Biochemist: The target is the bacterial ribonuclease VapC.

Target sequence: MRVLIDTNIWLDIVLGREEFYDPAFAVLCECIDGDEEMCVAATTLKDVFYIVERLQGAEAAYGAVERMLELARVVAVDDLVCRRALDLERPDYEDGIIAAAAEADAVDLIVTRDEDAFAEAAARRLTPVQLMVECGWEVAAI

Starting binder sequence: DYKEIFEKIKKGLEDPEKFEEVKEDLYFLYDEMLKNLKKLSKEDKKIFKEVLRELFQLPAIEERLKKQ

Co-folded model of the target and the binder:
């Protein structure tokens, strides 16, 4: 299964955001346990670098991007994706790009904290908490 | 034995004098386990998840050690 993990989920993990960290990290654990293909939008890499660099410095930002590239396959953001994004997730063009890139790559699942986001995307969407519930306690319990 | 190696690394991450050496050991363990991820046993996958957790937390660990 191809699982696209959105920008905020990656930031929850990388920055250790107290309220959101445990469910977000469990998404990585579930993908590892199930041998799922983790995916990341190319624009998400840029956003993570920018935010982490500002908060933790350049070395940390490069480290975060390196880890993301080791764990996930980049889904392309090309001309077709950028144009398609104009029709998706309005008025949030960034979410439109993610939705369009997921559509173009035939991503099966988008993981996001926003329950209302990606409602128009072809891919199924779940929050980290919803994914943990669907996968059951047995898979998430270490 | 990945578990034994990781436990030694984890202890060293809390020691300011050993932190930089043990940080390199953590990267090495991570790289080795990642190369073999699909072949890892269920038990070794549990260790990999712990390795990955420590790896993401390194900037925060280093910051805490600087204040000691």
């Amino acid at each position: 299964m191809r699982v696209l993990i959105d920008t905020n989920i990656w930031l929850d993990i990388v920055l250790g955001r107290e309220e959101f960290y445990d469910p977000a990290f469990a998404v990585l654990c579930e993908c590892i346990d199930g041998d799922e293909e983790m995916c990341v939008a190319a624009t998400t890499l840029k956003d993570v670098f920018y935010i982490v660099e500002r908060l933790q410095g350049a070395e940390a930002a490069y480290g975060a991007v390196e880890r993301m590239l080791e764990l996930a396959r980049v889904v392309a953001v090309d001309d077709l994706v950028c144009r398609r994004a104009l029709d998706l997730e309005r008025p949030d063009y960034e979410d439109g790009i993610i939705a369009a890139a997921a559509e173009a790559d035939a991503v099966d699942l988008i993981v996001t904290r926003d329950e209302d986001a990606f409602a128009e995307a072809a891919a199924r969407r779940l929050t980290p908490v919803q994914l943990m519930v669907e996968c059951g306690w047995e898979v998430a319990a270490i | 034995d990945y578990k034994e190696i990781f436990e030694k690394i984890k202890k060293g991450l809390e020691d300011p004098e050993k932190f930089e050496e043990v940080k390199e050991d953590l990267y090495f363990l991570y790289d080795e386990m990642l190369k073999n991820l699909k072949k890892l046993s269920k038990e070794d996958k549990k260790i990999f998840k712990e390795v990955l957790r420590e790896l993401f937390q390194l900037p925060a660990i280093e910051e805490r050690l600087k204040k000691q």

Structural biologist: All structures and binding outcomes here are computed predictions, not laboratory measurements.

Biochemist: The first step is K49R+R53L, in the binder's third helix. What happens?

Structural biologist: K49 lies against the target's C29 and forms a salt bridge with its D33, while R53 rests on target Y21 and F25. Predicted affinity falls sharply. The binder shifts, R49 lacks the bridge, and L53 keeps F25 but loses Y21. Leucine may be too short to span both rings, though either substitution could be responsible. The starting design remains our reference, the best so far.

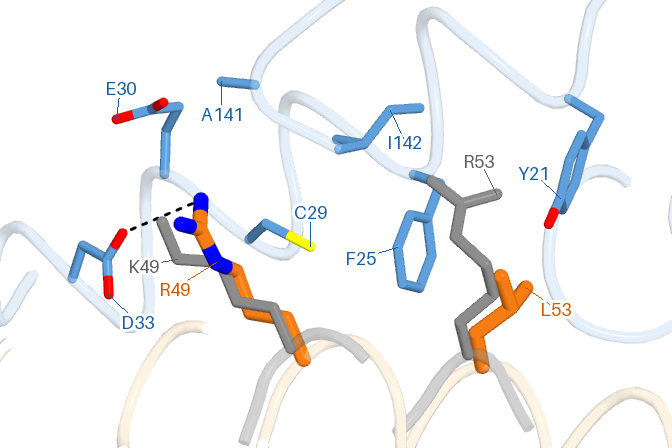
K49R+R53L near target Y21, F25, C29 and D33, with old side chains gray, new ones orange and target residues blue. Here and below, any dashes link polar atoms that lie close in one sampled model; only those that persist from model to model count as bonds in the text.

Biochemist: What about D31K+L37Y, in the second helix?

Structural biologist: D31 puts a negative charge near the target's E70, and L37 only grazes target I32. Predicted affinity rises, making this the reference. Y37 lies against target I32 and D33 and hydrogen-bonds to D33, while K31 just brushes E70. Binder Y27 also gains contacts with target R67 and E70. Relieving charge repulsion and filling space with a larger side chain may both help, but I can't separate them.

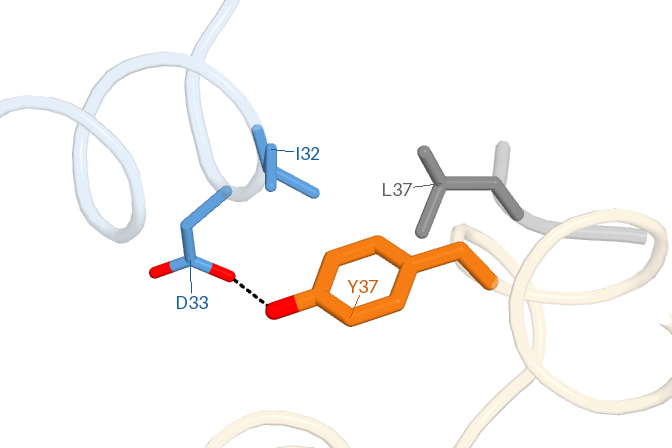
L37Y beside target I32 and D33.

Biochemist: How does Y27E+E50Q compare with that reference?

Structural biologist: Y27, in the second helix, leans on the target's R67 and hydrogen-bonds to its E70. E50, in the third, touches target I142. The pair is predicted to be tolerated, without displacing the reference. E27 hardly reaches R67, and Q50 still touches I142. Binder K31 gains a salt bridge to target E66, which may offset the lost tyrosine contacts.

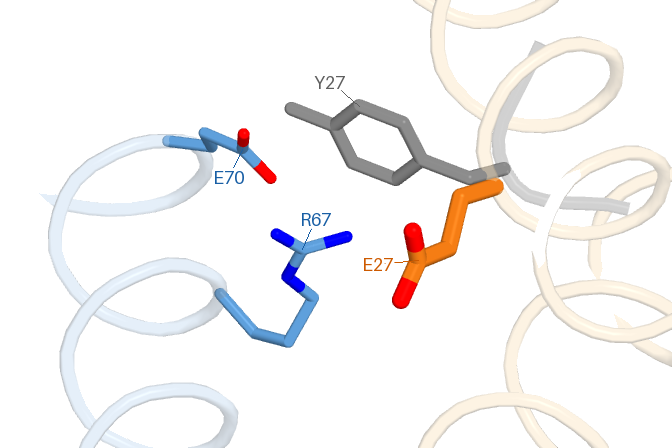
Y27E beside target R67 and E70.

Biochemist: And Y30K+R53E?

Structural biologist: Y30, in the second helix, sits against target R67 and E70, hydrogen-bonding to the latter. R53 covers target Y21 and F25. Predicted affinity is much lower. K30 forms a salt bridge with E70 but loses the ring's packing, whereas E53 keeps both aromatic neighbours and hydrogen-bonds to Y21. That suggests position 30 as the larger problem, without isolating it.

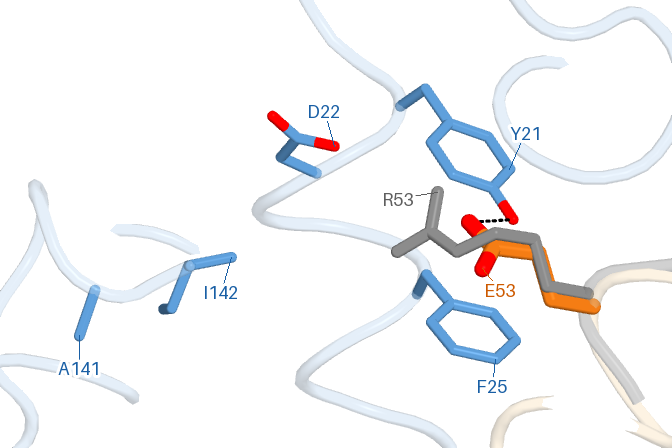
R53E with target Y21, D22 and F25.

Biochemist: What does Y37F+R53M do?

Structural biologist: Y37 touches the target's I32 and hydrogen-bonds to its D33, and R53 spans target Y21 and F25. The pair is predicted to be severely damaging. The binder moves, and M53 retains only Y21. F37 contacts target C29, I32 and D33 but has no hydroxyl for the hydrogen bond. Either loss might loosen the binder's placement.

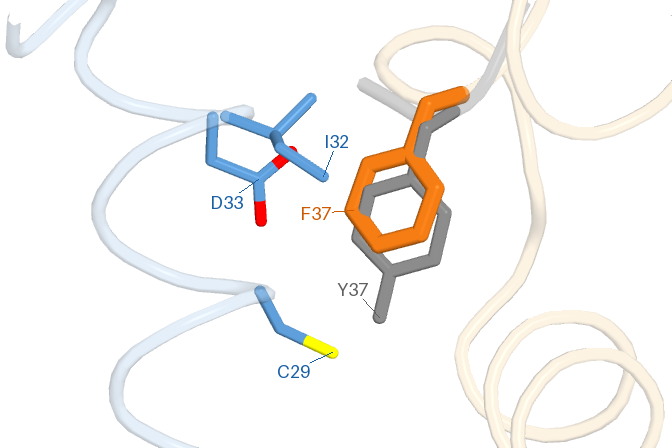
Y37F near target C29, I32 and D33, with the old binder laid onto the new pose.

Biochemist: The next step is Y30L+E50S.

Structural biologist: These replace the ring against target R67 and E70 and the glutamate against target I142. Predicted affinity falls. Neither L30 nor S50 keeps a stable contact with the target. Since position 50 has already accepted a substitution, the likelier cost is losing the packing and hydrogen bond of Y30.

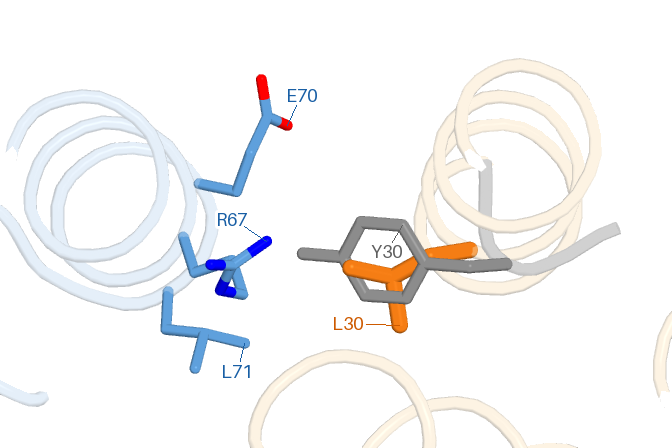
Y30L with target R67, E70 and L71.

Biochemist: What about K49L+L52M, both in the third helix?

Structural biologist: K49 touches the target's C29 and I142 and pairs with its D33, while L52 sits against target F25 and L71. There is a large fall in predicted affinity. L49 meets F25 and C29 but cannot form a salt bridge, and M52 loses L71. Binder Y37 also loses its hydrogen bond to D33. Leaving that carboxylate without either polar partner may be costly.

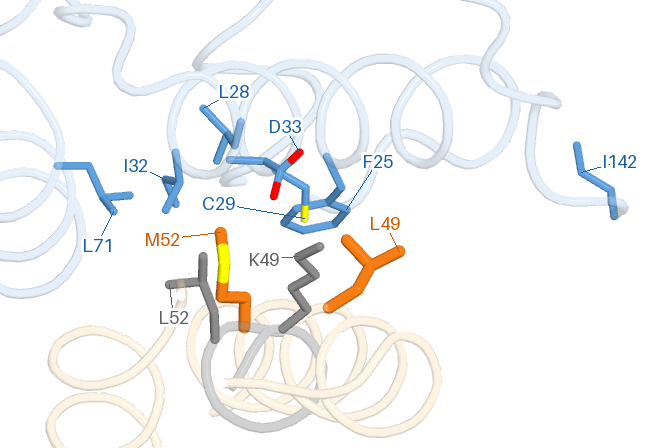
K49L+L52M among target F25, C29, D33 and L71.

Biochemist: And L55Y+Q57E, further along that helix?

Structural biologist: L55 grazes the target's R67, and Q57 has no lasting contact. Predicted affinity is lower. Y55 lies against R67, with a backbone hydrogen bond to it, and also hydrogen-bonds to target E70. However, the binder shifts, its Y27 loses those same partners, and its K23 loses a salt bridge to target E59. The new ring seems to gain contacts at the expense of existing ones.

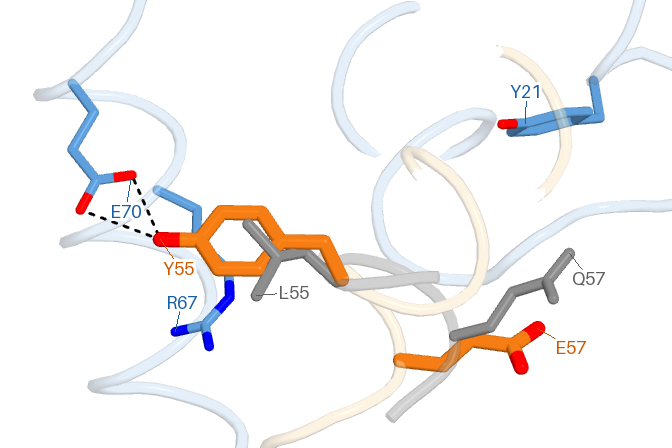
L55Y+Q57E with target Y21, R67 and E70.

Biochemist: How does K49R+R53I fare?

Structural biologist: K49 bridges to target D33 beside C29 and I142, and R53 lies over target Y21 and F25. This is predicted to be damaging. R49 pairs with target E30 instead of D33, and I53 touches F25 and I142 but misses Y21. As with leucine and methionine, a hydrophobic residue at 53 holds just one of the two rings. That may matter, although each comes with another substitution.

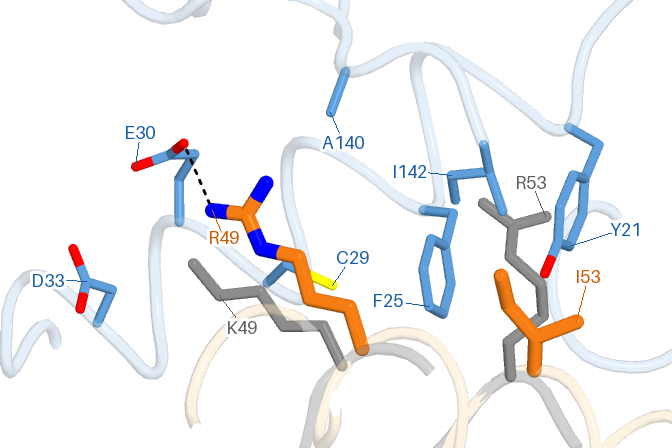
K49R+R53I near target Y21, F25, E30, D33 and I142.

Biochemist: What happens with Y27I+L52F?

Structural biologist: Y27 engages target R67 and E70, and L52 contacts target F25 and L71. Predicted affinity falls. I27 scarcely meets R67, while F52 adds target I13 and L28 to its neighbours. Meanwhile, binder F56 loses L28, and binder Y30 loses its hydrogen bond to E70. The bulkier ring may compete with F56 for the same hydrophobic patch.

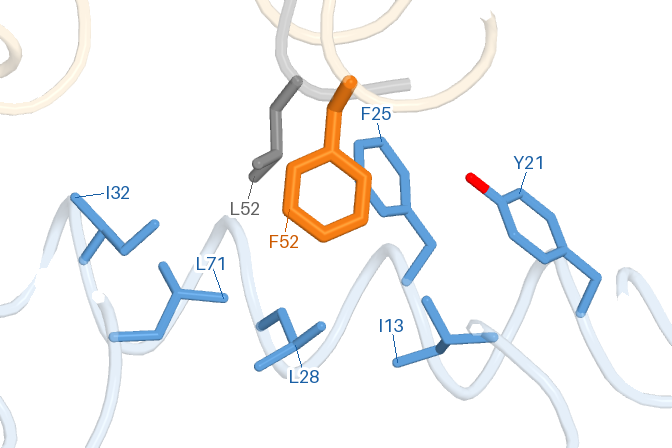
L52F among target I13, F25, L28 and L71.

Biochemist: And K46N+E50D, in the third helix?

Structural biologist: K46 has no regular partner on the target, and E50 touches target I142. Predicted affinity is about the same, so the reference stays. Neither new residue holds a contact. Binder K49 also loses its salt bridge to target D33, which suggests that losing this bridge alone doesn't explain the earlier results at 49.

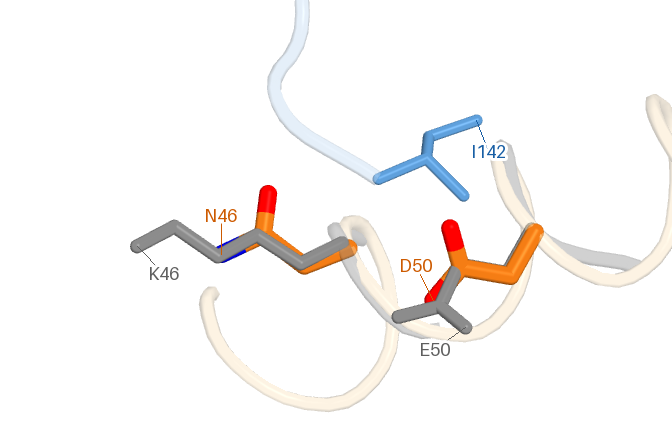
K46N+E50D with target I142.

Biochemist: What about Y27W+F56Y?

Structural biologist: Y27 contacts target R67 and E70. F56, in the third helix, nestles among target I13, V14, F25, L28 and R67. Predicted affinity falls steeply. The binder can no longer be placed reliably, so there are no new contacts to interpret. A hydroxyl in that largely nonpolar pocket could be costly, as could the bulk of tryptophan at 27.

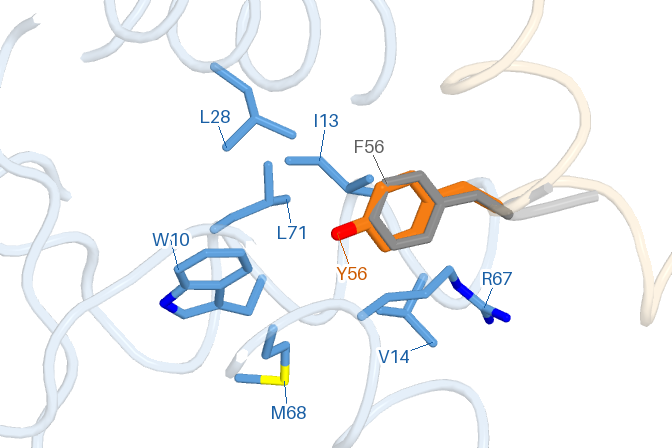
F56Y with target I13, V14, L28 and R67.

Biochemist: How about L52M+Q57N?

Structural biologist: L52 rests on target F25 and L71, while Q57 has no consistent partner. The substitutions are predicted to be tolerated, and the reference is unchanged. N57 stays free, and M52 keeps both contacts while reaching target L28 and I32. Flexible methionine apparently fits here, which points toward K49L as the main liability in K49L+L52M.

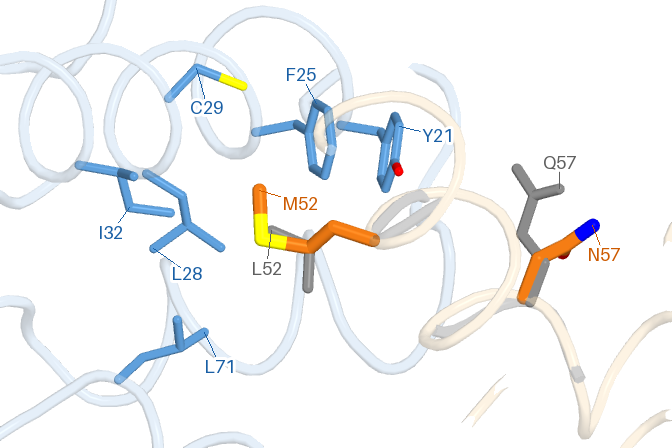
L52M+Q57N with target F25, L28, I32 and L71.

Biochemist: The next step is K23F+E50Y.

Structural biologist: K23, in the second helix, forms a salt bridge with target E59, and E50 lies against target I142. Predicted affinity is lower. Y50 still meets I142, but F23 finds no stable partner, and the bridge from binder K49 to target D33 also disappears. Losing the charge pair at 23 is a plausible cause, though it isn't tested alone.

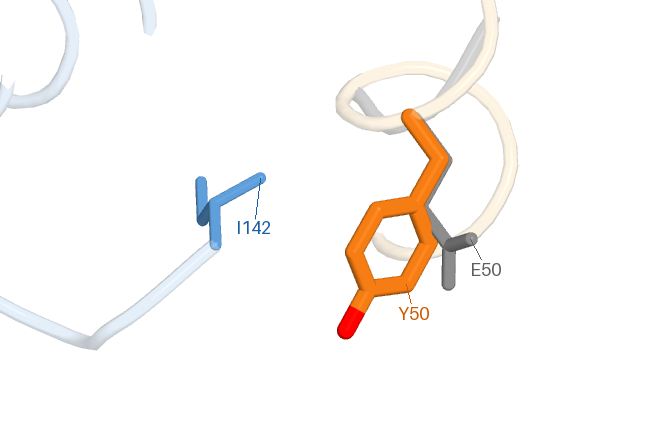
E50Y beside target I142.

Biochemist: What does E54Y+A60R do?

Structural biologist: Both positions are in the third helix, and neither old residue is in regular contact with the target. The pair is predicted to be advantageous and becomes part of the reference. Y54 remains unengaged, but R60 hydrogen-bonds to the backbone of target V14 and L15. Arginine's length and hydrogen-bond donors suit backbone carbonyls, making it the likelier contributor, although an indirect effect of Y54 is possible.

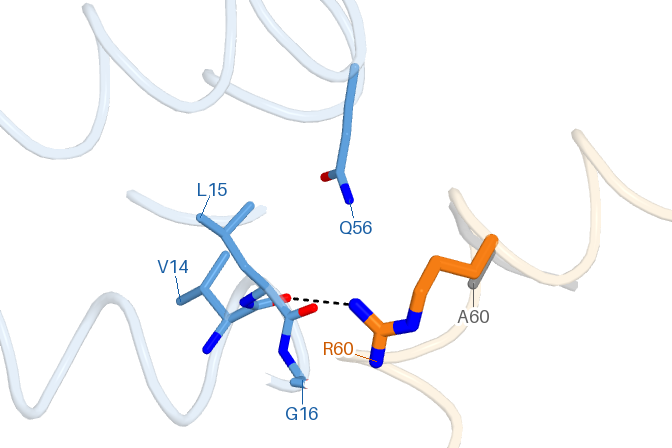
A60R with target V14, L15, G16 and Q56.

Biochemist: And K8E+K39S on that reference?

Structural biologist: K8, in the first helix, and K39, in the second, have no persistent target contacts. Predicted affinity is essentially unchanged, and neither substitution is kept. E8 and S39 make no such contacts either, which probably explains why their charge matters so little.

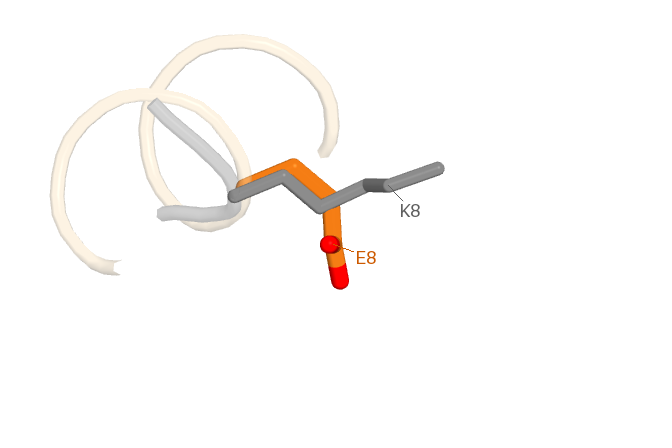
K8E, with no target residue close enough to be drawn.

Biochemist: What about E50N+F56Y?

Structural biologist: E50 now only skims target I142, and F56 sits among target I13, V14, L28 and R67. Predicted affinity falls. N50 touches I142, and Y56 keeps the pocket contacts and adds target F25, while binder L55 loses R67. The contacts alone hardly explain the result. Both steps containing F56Y fare poorly, so I suspect a penalty for burying its hydroxyl.

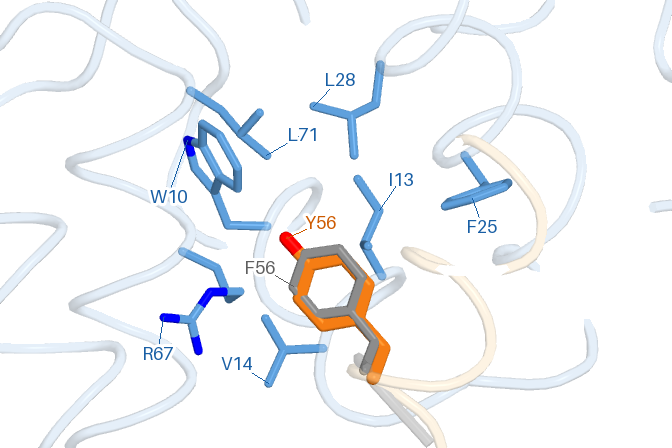
F56Y among target I13, V14, F25, L28 and R67.

Biochemist: How does E50M+Q57D compare?

Structural biologist: E50 brushes target I142, and Q57 has no settled contact. Predicted affinity holds about level, so the reference stands. M50 lies more fully against I142, and D57 just reaches target Y21. Both positions seem peripheral, where a little extra contact brings no clear benefit.

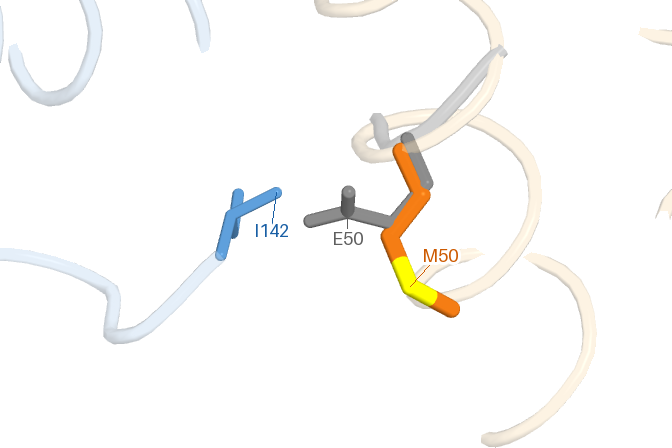
E50M beside target I142.

Biochemist: And Y30H+R53E?

Structural biologist: Y30 lies against target R67 and E70 and hydrogen-bonds to E70. R53 covers target Y21 and F25, here with a hydrogen bond to Y21. The pair is predicted to be tolerated, leaving the reference in place. H30 preserves the bond to E70, and E53 preserves both ring contacts and the bond to Y21. Position 53 therefore seems not to need a positive charge. This also casts suspicion on the lysine in Y30K+R53E, although that step uses an earlier reference.

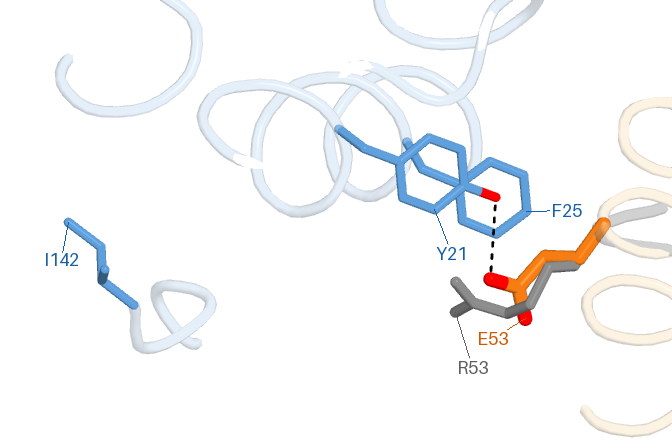
R53E with target Y21, F25 and I142.

Biochemist: Which design comes out best overall?

Structural biologist: The one carrying D31K+L37Y+E54Y+A60R. Its predicted affinity is higher than the starting design's, and its interface is modelled with confidence.

Final binder sequence: DYKEIFEKIKKGLEDPEKFEEVKEDLYFLYKEMLKNYKKLSKEDKKIFKEVLRYLFQLPRIEERLKKQ

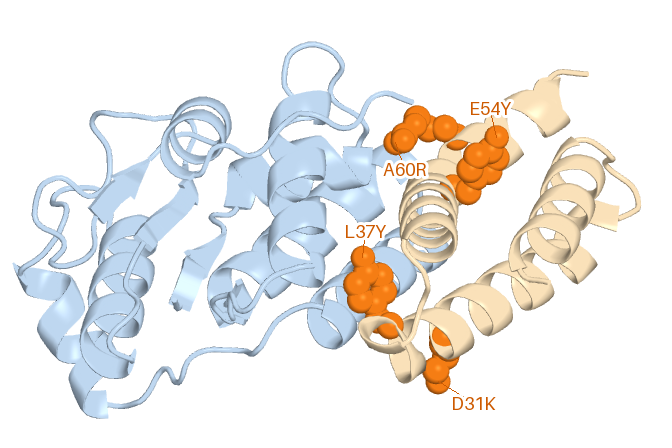
The whole final complex, with the target pale blue, the binder pale orange and side chains that differ from the start as orange spheres.

Biochemist: So what does this target want from a binder?

Structural biologist: The predictions favor a hydrophobic centre on the binder's third helix. Phenylalanine at 56 fits against target I13, V14 and L28, leucine or methionine at 52 covers target F25 and L71, and F48 meets target I32. Position 53 does best when it reaches both target Y21 and F25, as arginine and glutamate can.

Around that centre, they favor partners for the target's acidic residues: lysine at 23 for E59, tyrosine or histidine at 30 for E70, and tyrosine at 37 with lysine at 49 for D33. They also favor replacing the negative charge at 31 and reaching the target's backbone with arginine at 60. Binder positions 8, 39, 46, 50 and 57 appear more permissive.

The things to avoid are tyrosine at 56, aromatic bulk at 52 or 55, leucine or lysine at 30, arginine at 49, and hydrophobic replacements at 23, 37, 49 or 53. Because the substitutions all come in pairs, each preference for a single position remains an inference from the predictions.